User: The target is the N-acetyltransferase domain of YdfB, an uncharacterized Bacillus subtilis protein, and the binder is an antibody Fv.

Target: LVLKRIDEDIISHSTAFNSAYYEEYWNSVSQFASKGFGFAVLHGNHVVSECTSIFLGHNRAEMDIYTLEEYRGLGLAYCVANRFIAFCMENGIVPSWDCDICNNSSIALAAKLGFKTVTEYTIYYSG

Starting design: VH: QITLKESGPTLVKPTQTLTLTCTFSGFSLDRPAVGLSWIRQPPGKALEWLASIRRYDWKYYNPSLKSRLTVTKDTSKNQVVLTMTNMDPVDTATYYCARFFKLGFDYWGQGTLVTVSS VL: DIQMTQSPSSLSTSVGDRVTITCRASQDIDYYLAWYQQKPGKAPKLLIYDADYLQSGVASRFSGSGSGTDFTFTISSLQPEDVATYFCQQNYSGSMTFGQGTKLEIK

The two are predicted to dock like this:
């Protein structure tokens, strides 16, 4: 298993955060490659877990996470999310995550990563 | 192509329950930073947010109206339904459904005027 | 609830004039503010999001600025088609609120 920064090649091999995904949020893959950031865990040629930015605003980055079902429970979501947060901290960026407070698995992961609730559905990293 | 359209009764009697349906196309509510909201506007007055529904059936309600509102979705039909109980003449307004995407309401339905009177 | 107060409530200016509308939040909302244009009988149209980002397809004469509690919407050179009511809206909290609106007319 290898952790890498998401680039156009990784996007071309992703089933979840694929070209259509980045076109929806960023208008193009090239705009994401230029302005965005994200991290993925690969198993061979397969992208198995990802944490990416879906938009930026001022010094904030909204993140999304996906792990292939057969690779869940291995701590991969925590791994890619932690790398994403580290990148944000290195660059003066505040990561935020649109997370339903009633979803126990998302709440558990958010707590392990140090997120705190700002509203009923938006949480942010506080350290 | 993203579209939203409100449907339902245009005349409701006081105390009755209003049920409005928003039929949408061109996007999915099962995506982050996407929501569908109901927003109303009494004639000549400000917009008032009523309720939102998001992925994982995550629901949010205007606190002043929460006891009267229910929002549900049917993703197989691309529909979101608003139910508002105990209607009163002061609830006369144009009711919009609108898509919240990232940081704003970027697509709106045309709205439907609902009149509450005897 | 976060109260959004717009000023002025109405104004009448000439084509070509610079228009300024302000919006004040009752608490710090960071940059979580949008501006909308609404013409009679029509749904609102998003112009500005995140305080100062121009929505795709919106004319460059529209702009926004500010953060925290004080926000400004500007039309650099008023055009006849800009006659409308303008609303600000906060999306900092889950209980979204709109300003009461500013009705813009041409003399």
């Amino acid at each position: 298993l290898v952790l890498k920064r998401i680039d156009e090649d990784i996007i071309s091999h992703s089933t979840a955060f694929n070209s259509a995904y980045y076109e929806e949020y960023w208008n193009s893959v090239s705009q994401f490659a230029s302005k965005g950031f994200g991290f993925a865990v690969l198993h061979g040629n397969h992208v198995v877990s990802e944490c990416t930015s879906i938009f930026l605003g001022h010094n904030r980055a909204e993140m999304d996470i996906y792990t292939l079902e057969e690779y869940r429970g291995l701590g991969l979501a925590y791994c890619v999310a932690n790398r994403f947060i580290a990148f944000c901290m290195e660059n003066g960026i505040v990561p935020s995550w649109d997370c339903d407070i009633c979803n126990n698995s998302s709440i558990a992961l958010a707590a392990k990563l140090g997120f705190k609730t700002v509203t009923e559905y938006t949480i942010y990293y506080s350290g | 192509q993203i579209t939203l359209k409100e449907s339902g009764p245009t005349l409701v009697k006081p105390t009755q329950t209003l049920t409005l349906t928003c039929t949408f196309s061109g996007f999915s509510l099962d995506r982050p930073a996407v929501g569908l909201s109901w927003i109303r506007q009494p004639p000549g007055k400000a917009l008032e947010w009523l309720a939102s529904i998001r992925r994982y059936d995550w629901k949010y309600y205007n606190p002043s109206l929460k006891s009267r509102l229910t929002v549900t979705k049917d993703t197989s039909k691309n529909q979101v339904v608003l139910t508002m109980t105990n209607m009163d003449p002061v609830d006369t307004a144009t009711y919009y459904c609108a898509r919240f995407f990232k940081l704003g309401f970027d697509y709106w339905g045309q709205g439907t005027l609902v009149t509450v009177s005897s | 609830d976060i109260q959004m107060t717009q000023s002025p409530s109405s104004l009448s200016t000439s084509v070509g004039d610079r228009v300024t509308i302000t919006c004040r939040a009752s608490q710090d909302i960071d940059y979580y503010l949008a501006w909308y244009q609404q013409k009679p009988g029509k749904a609102p149209k998003l112009l500005i999001y995140d305080a100062d980002y121009l929505q795709s397809g919106v004319a460059s004469r529209f702009s926004g600025s500010g953060s925290g509690t004080d926000f400004t919407f500007t039309i650099s050179s008023l055009q006849p088609e800009d006659v409308a009511t303008y609303f600000c809206q906060q999306n900092y909290s889950g209980s979204m609120t709109f300003g009461q609106g500013t009705k813009l007319e041409i003399k």

How does this design sit?

Model: With each chain numbered sequentially, heavy-chain CDR-H1 and CDR-H3 cover the target's helical Tyr21, Glu24 and Tyr25 and strand residues Ile54 and Phe55. CDR-H2 reaches target Asp98, Asp100 and Tyr121, while light-chain loops meet target His58, Arg60 and Val118. All structures and outcomes here are model predictions, untested by experiment.

User: What does heavy-chain P32K + light-chain Y53L do?

Model: Computed binding goes down, so the starting design stays. In CDR-H1, the lysine forms a salt bridge with target Glu62 but loses proline's packing against target Tyr25. In CDR-L2, leucine gives up tyrosine's hydrogen bond and packing with target His58. Either loss could outweigh the new charge pair.

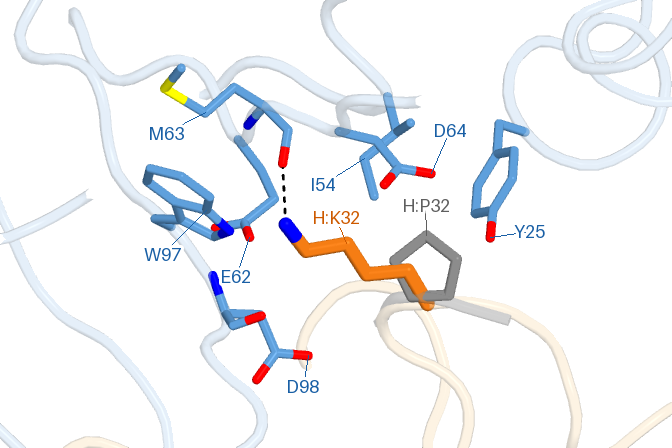
Heavy-chain P32K is shown with the old side chain gray, the new one orange, and target residues including Tyr25 and Glu62 blue. Each close-up shows one of several predicted models, with close polar atoms joined by dashes; the text counts only contacts that most of the models share.

User: And light-chain Y32R + S93T?

Model: Computed binding goes up, making this the best design so far. The CDR-L1 tyrosine contacted target Arg60; arginine instead hydrogen-bonds to target Tyr124, and light-chain Asp30 replaces light-chain Asp50 as Arg60's salt-bridge partner. In CDR-L3, threonine makes a backbone hydrogen bond to target Tyr121, which serine only grazed. Either edit could be responsible.

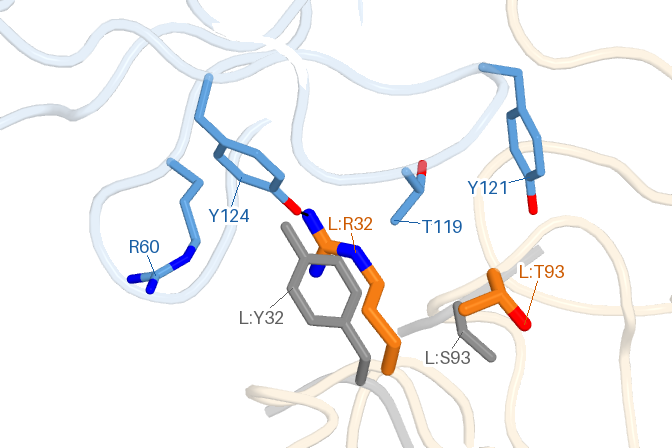
Light-chain Y32R + S93T is shown with target Arg60, Tyr121 and Tyr124.

User: What about adding heavy-chain A33L + K102L?

Model: Computed binding holds about steady, and neither edit is kept. Heavy-chain Leu33 retains alanine's backbone hydrogen bond to target Asp98 and adds packing there and against target Ile54 and Glu62. In CDR-H3, leucine trades lysine's hydrogen bond to the target Tyr25 backbone for nonpolar contact. Gains and losses may cancel.

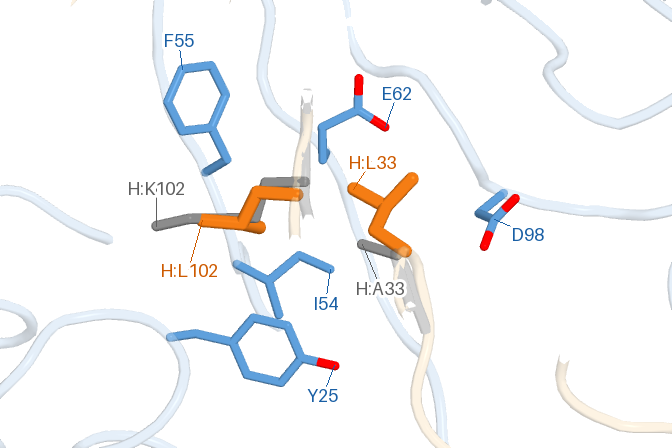
Heavy-chain A33L + K102L is shown with target Tyr25, Ile54, Phe55 and Asp98.

User: Heavy-chain W58L + light-chain T93W?

Model: There is little change in computed binding, so both are left out. The CDR-H2 tryptophan lay across target Asp98, Cys99 and Asp100, whereas leucine meets target Ile101. Light-chain Trp93 reaches target Asn103 and loses the bond to target Tyr121. The pose also shifts, blurring individual effects.

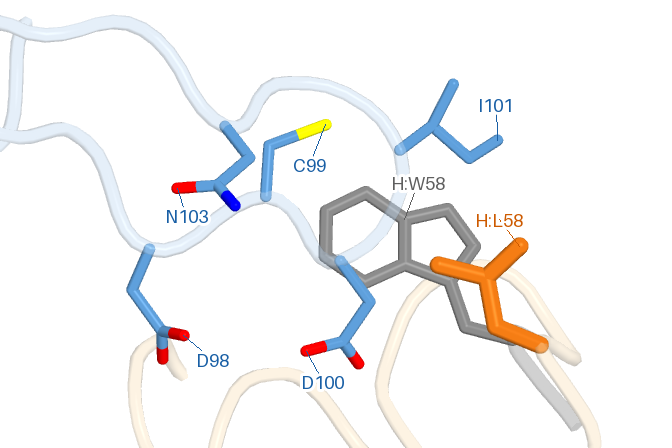
Heavy-chain W58L is shown with target Asp98, Asp100 and Ile101.

User: How does heavy-chain Y60L + light-chain R32W fare?

Model: It sends computed binding down and is dropped. In CDR-H2, leucine preserves tyrosine's contacts with target Glu120 and Tyr121. Light-chain Trp32 rests against target Arg60 and Tyr124, but arginine's hydrogen bond disappears, as does the salt bridge from light-chain Asp30. Packing may be a poor substitute for those polar links.

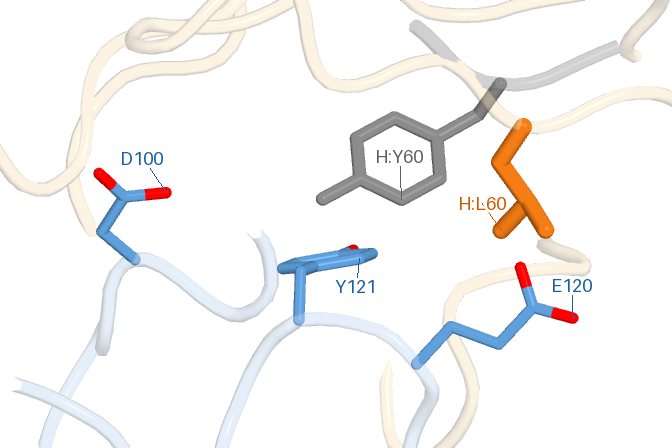
Heavy-chain Y60L is shown with target Glu120 and Tyr121.

User: And heavy-chain Y60K + light-chain D30Y?

Model: Computed binding probably goes down, so neither stays. Lysine pairs with target Glu120 but loses the ring's contact with target Tyr121. Light-chain Tyr30 hydrogen-bonds to target Arg60 and the His58 backbone, yet cannot offset Arg60's charge as aspartate did, a possible cost.

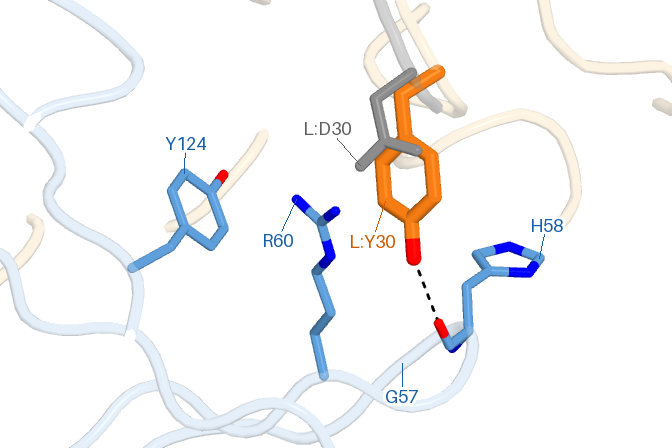
Light-chain D30Y is shown with target His58 and Arg60.

User: What about heavy-chain P32A + light-chain Y31D?

Model: Computed binding is about level, and the variant is set aside. Alanine keeps proline's backbone hydrogen bond to target Tyr25 and contact with Asp64, but no longer nestles against target Tyr25 or Ile54. In CDR-L1, aspartate gains a hydrogen bond to target His58 while losing tyrosine's contact with target Arg60.

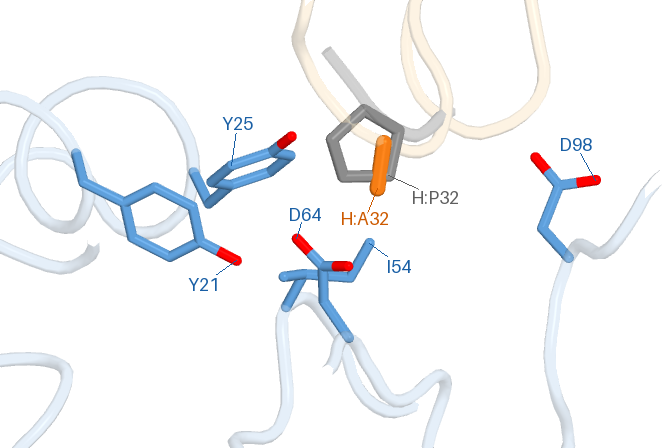
Heavy-chain P32A is shown with target Tyr25, Ile54 and Asp64.

User: And heavy-chain P32A + L103F?

Model: This pair takes computed binding up, and both edits join the best design so far. Alanine again touches less than proline. In CDR-H3, phenylalanine keeps leucine's contact with target Phe55 and extends to target Glu62, which also gains a salt bridge from light-chain Arg32. The larger ring plausibly fits this strand surface better, though no variant isolates it.

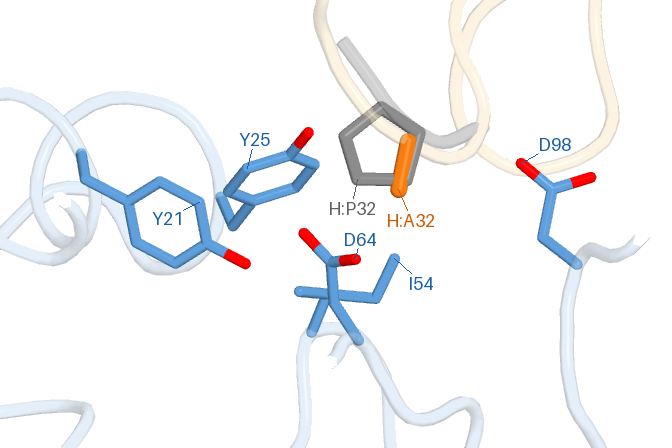
Heavy-chain P32A is shown with target Tyr21, Tyr25, Ile54 and Asp64.

User: Heavy-chain W58H + light-chain N91I?

Model: Computed binding hardly moves, so neither is adopted. The smaller histidine loses tryptophan's contacts with target Asp98 and Cys99 but hydrogen-bonds to target Asp100. In CDR-L3, isoleucine only brushes target Tyr121, where asparagine made a backbone hydrogen bond.

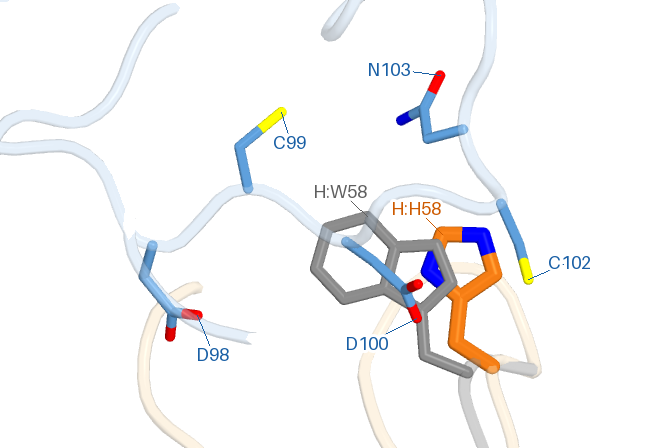
Heavy-chain W58H is shown with target Asp98, Cys99 and Asp100.

User: What happens with heavy-chain R31L + light-chain D30Q?

Model: Computed binding goes down, and both are discarded. Leucine still touches target Tyr21 and Glu24 but lacks arginine's salt bridge, although heavy-chain Arg99 takes up that pairing with Glu24. Glutamine loses the salt bridge to target Arg60, which now lies near light-chain Arg32. Repulsion between those positive charges may contribute.

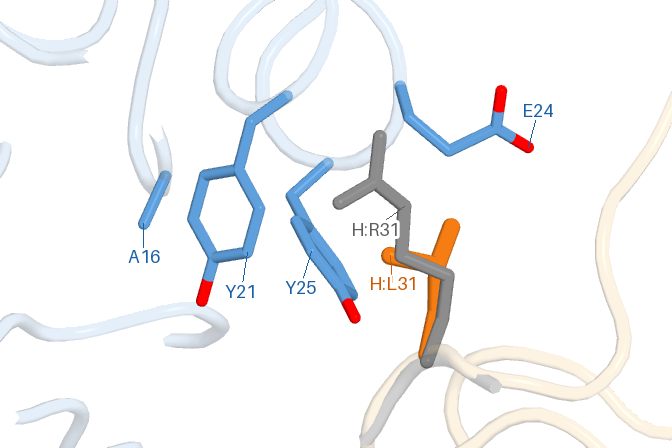
Heavy-chain R31L is shown with target Tyr21 and Glu24.

User: What does heavy-chain A33L + K102L do on the best design so far?

Model: Here computed binding goes up, and both are carried forward. As before, heavy-chain Leu33 adds packing against target Ile54, Glu62 and Asp98, while heavy-chain Leu102 gives up a hydrogen bond and lies against target Tyr25 and Phe55. Their neighbours are now heavy-chain Ala32 and Phe103, which may let the leucines fit better; the pair's own contacts do not explain the different outcome.

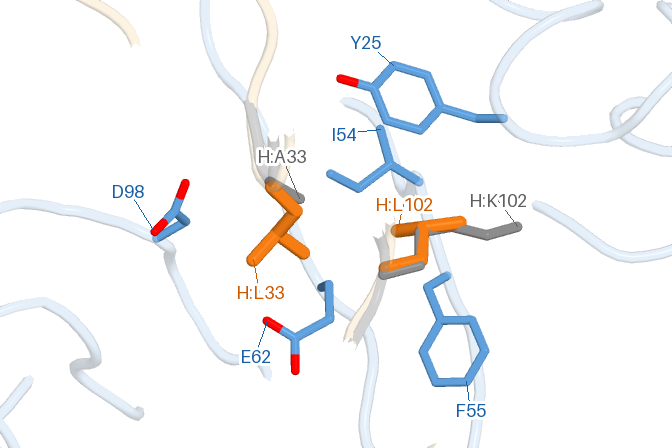
Heavy-chain A33L + K102L is shown with target Tyr25, Ile54, Phe55 and Glu62.

User: And heavy-chain Y60M + light-chain Y31Q?

Model: Computed binding is essentially unchanged, so both tyrosines remain. Methionine still touches target Glu120 but loses contact with target Tyr121 and the hydrogen bond to Asp100. Heavy-chain Arg54 and Arg55 pick up those partners, perhaps compensating. Glutamine sits against target His58 as tyrosine did.

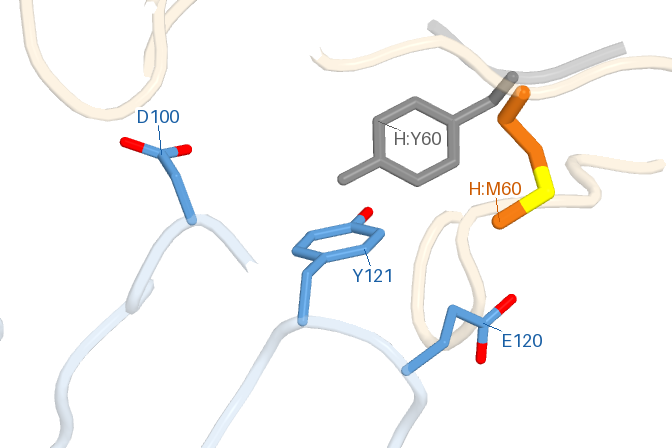
Heavy-chain Y60M is shown with target Asp100, Glu120 and Tyr121.

User: Heavy-chain R31W + light-chain Y49E?

Model: The variant leaves computed binding about the same and is not kept. Tryptophan adds target Ala20 and Glu24 to arginine's contacts with Tyr21 and Tyr25. In the light-chain framework, glutamate loses tyrosine's contact with target Phe55 and finds no lasting partner, possibly offsetting the broader helix coverage.

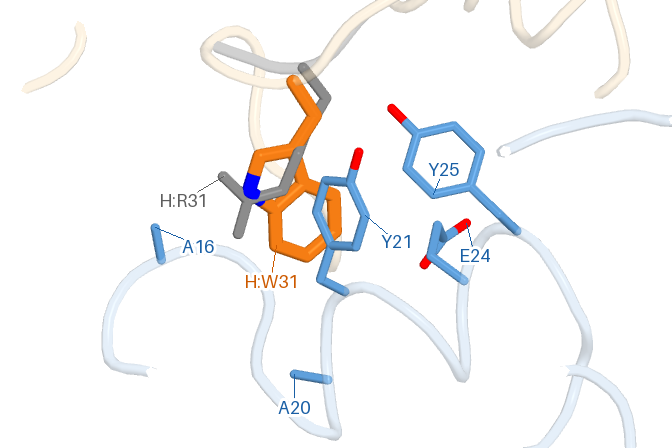
Heavy-chain R31W is shown with target Ala20, Tyr21, Glu24 and Tyr25.

User: How about heavy-chain R31K + L33A?

Model: Computed binding goes down slightly, so the best design so far stands. Lysine forms a salt bridge with target Glu24 but leaves target Tyr21. Alanine keeps the backbone bond to target Asp98 while losing all of leucine's packing, consistent with that bulk being useful.

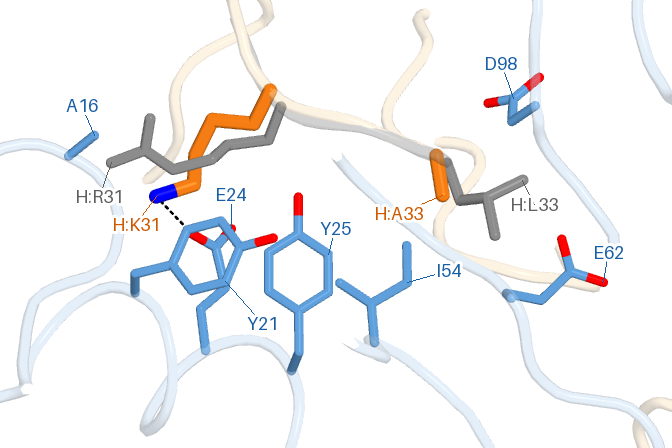
Heavy-chain R31K + L33A is shown with target Tyr21, Glu24, Ile54 and Asp98.

User: And heavy-chain R31I + light-chain Y53L?

Model: No clear change in computed binding results, and neither is retained. Isoleucine keeps target Tyr25 but loses Tyr21; leucine keeps target Phe55 but loses Gly57 and His58. Covering those two retained rings may be enough here.

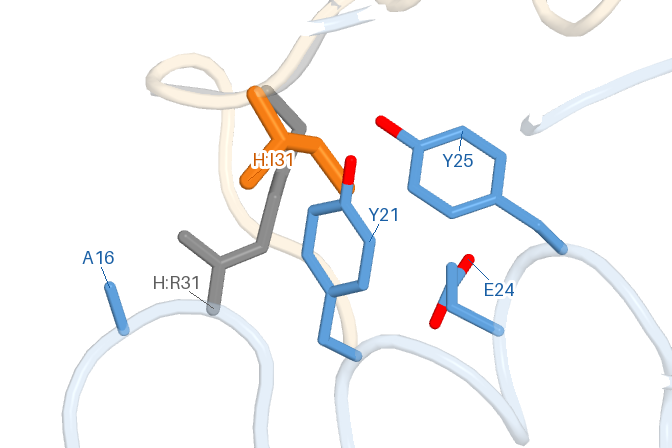
Heavy-chain R31I is shown with target Tyr21 and Tyr25.

User: What about heavy-chain W58G + D106N?

Model: Computed binding stays roughly level, so both are passed over. Glycine removes tryptophan's broad contact and merely skims target Asp100 and Cys102. Neither residue at heavy-chain position 106 consistently reaches the target. New hydrogen bonds from heavy-chain Lys59 and Tyr60 to target Ser126 and Ile123 may compensate.

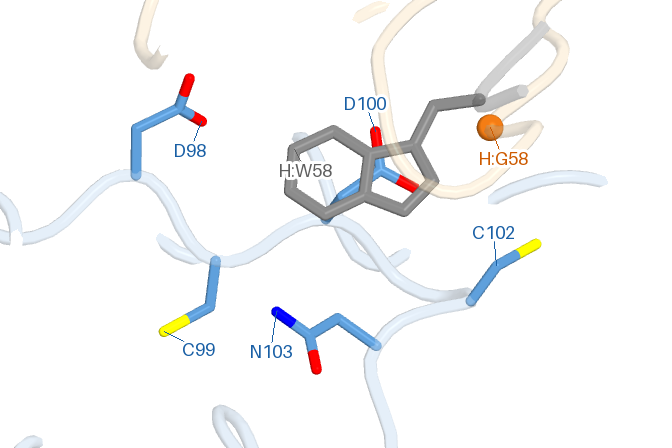
Heavy-chain W58G is shown with target Asp98, Asp100 and Cys102.

User: Which design is best overall?

Model: The one carrying heavy-chain P32A + A33L + K102L + L103F and light-chain Y32R + S93T. Its computed binding is up by a large margin over the start, and its interface is confidently predicted.

Final design: VH: QITLKESGPTLVKPTQTLTLTCTFSGFSLDRALVGLSWIRQPPGKALEWLASIRRYDWKYYNPSLKSRLTVTKDTSKNQVVLTMTNMDPVDTATYYCARFFLFGFDYWGQGTLVTVSS VL: DIQMTQSPSSLSTSVGDRVTITCRASQDIDYRLAWYQQKPGKAPKLLIYDADYLQSGVASRFSGSGSGTDFTFTISSLQPEDVATYFCQQNYTGSMTFGQGTKLEIK

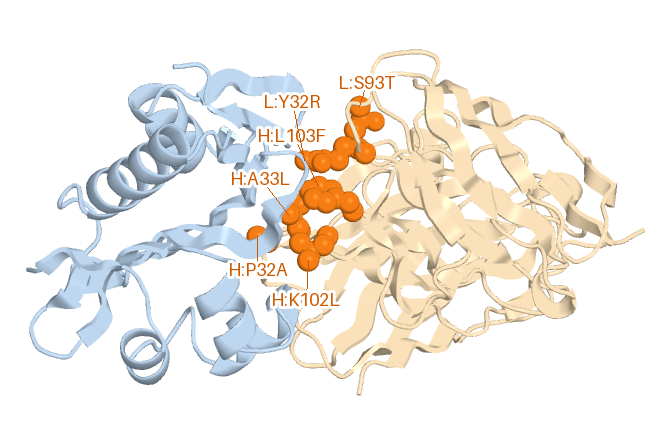
The whole final complex is shown with the target pale blue, the binder pale orange, and side chains that differ from the start as orange spheres.

User: What does this target want from a binder?

Model: The predictions favor hydrophobic coverage of target Tyr25, Ile54 and Phe55, supplied by heavy-chain Leu33, Leu102 and Phe103 alongside a small heavy-chain Ala32. Edits came in pairs, so these preferences belong to combinations: the leucines help only once the other two are present.

Around that patch they favor complementary charges: light-chain Asp30 for target Arg60, light-chain Arg32 for target Glu62, and the unedited heavy-chain Arg54, Arg55 and Arg99 for target Asp98, Asp64 and Glu24. Light-chain Thr93 and its neighbours add backbone hydrogen bonds to target Glu120 and Tyr121. Heavy-chain position 58 tolerates very different side chains despite tryptophan's broad contact.

The predictions argue against pairing lysine at heavy-chain position 32 with leucine at light-chain position 53, and most consistently against breaking the salt bridge between light-chain Asp30 and target Arg60: computed binding goes down, or probably does, in each variant seen to lose it.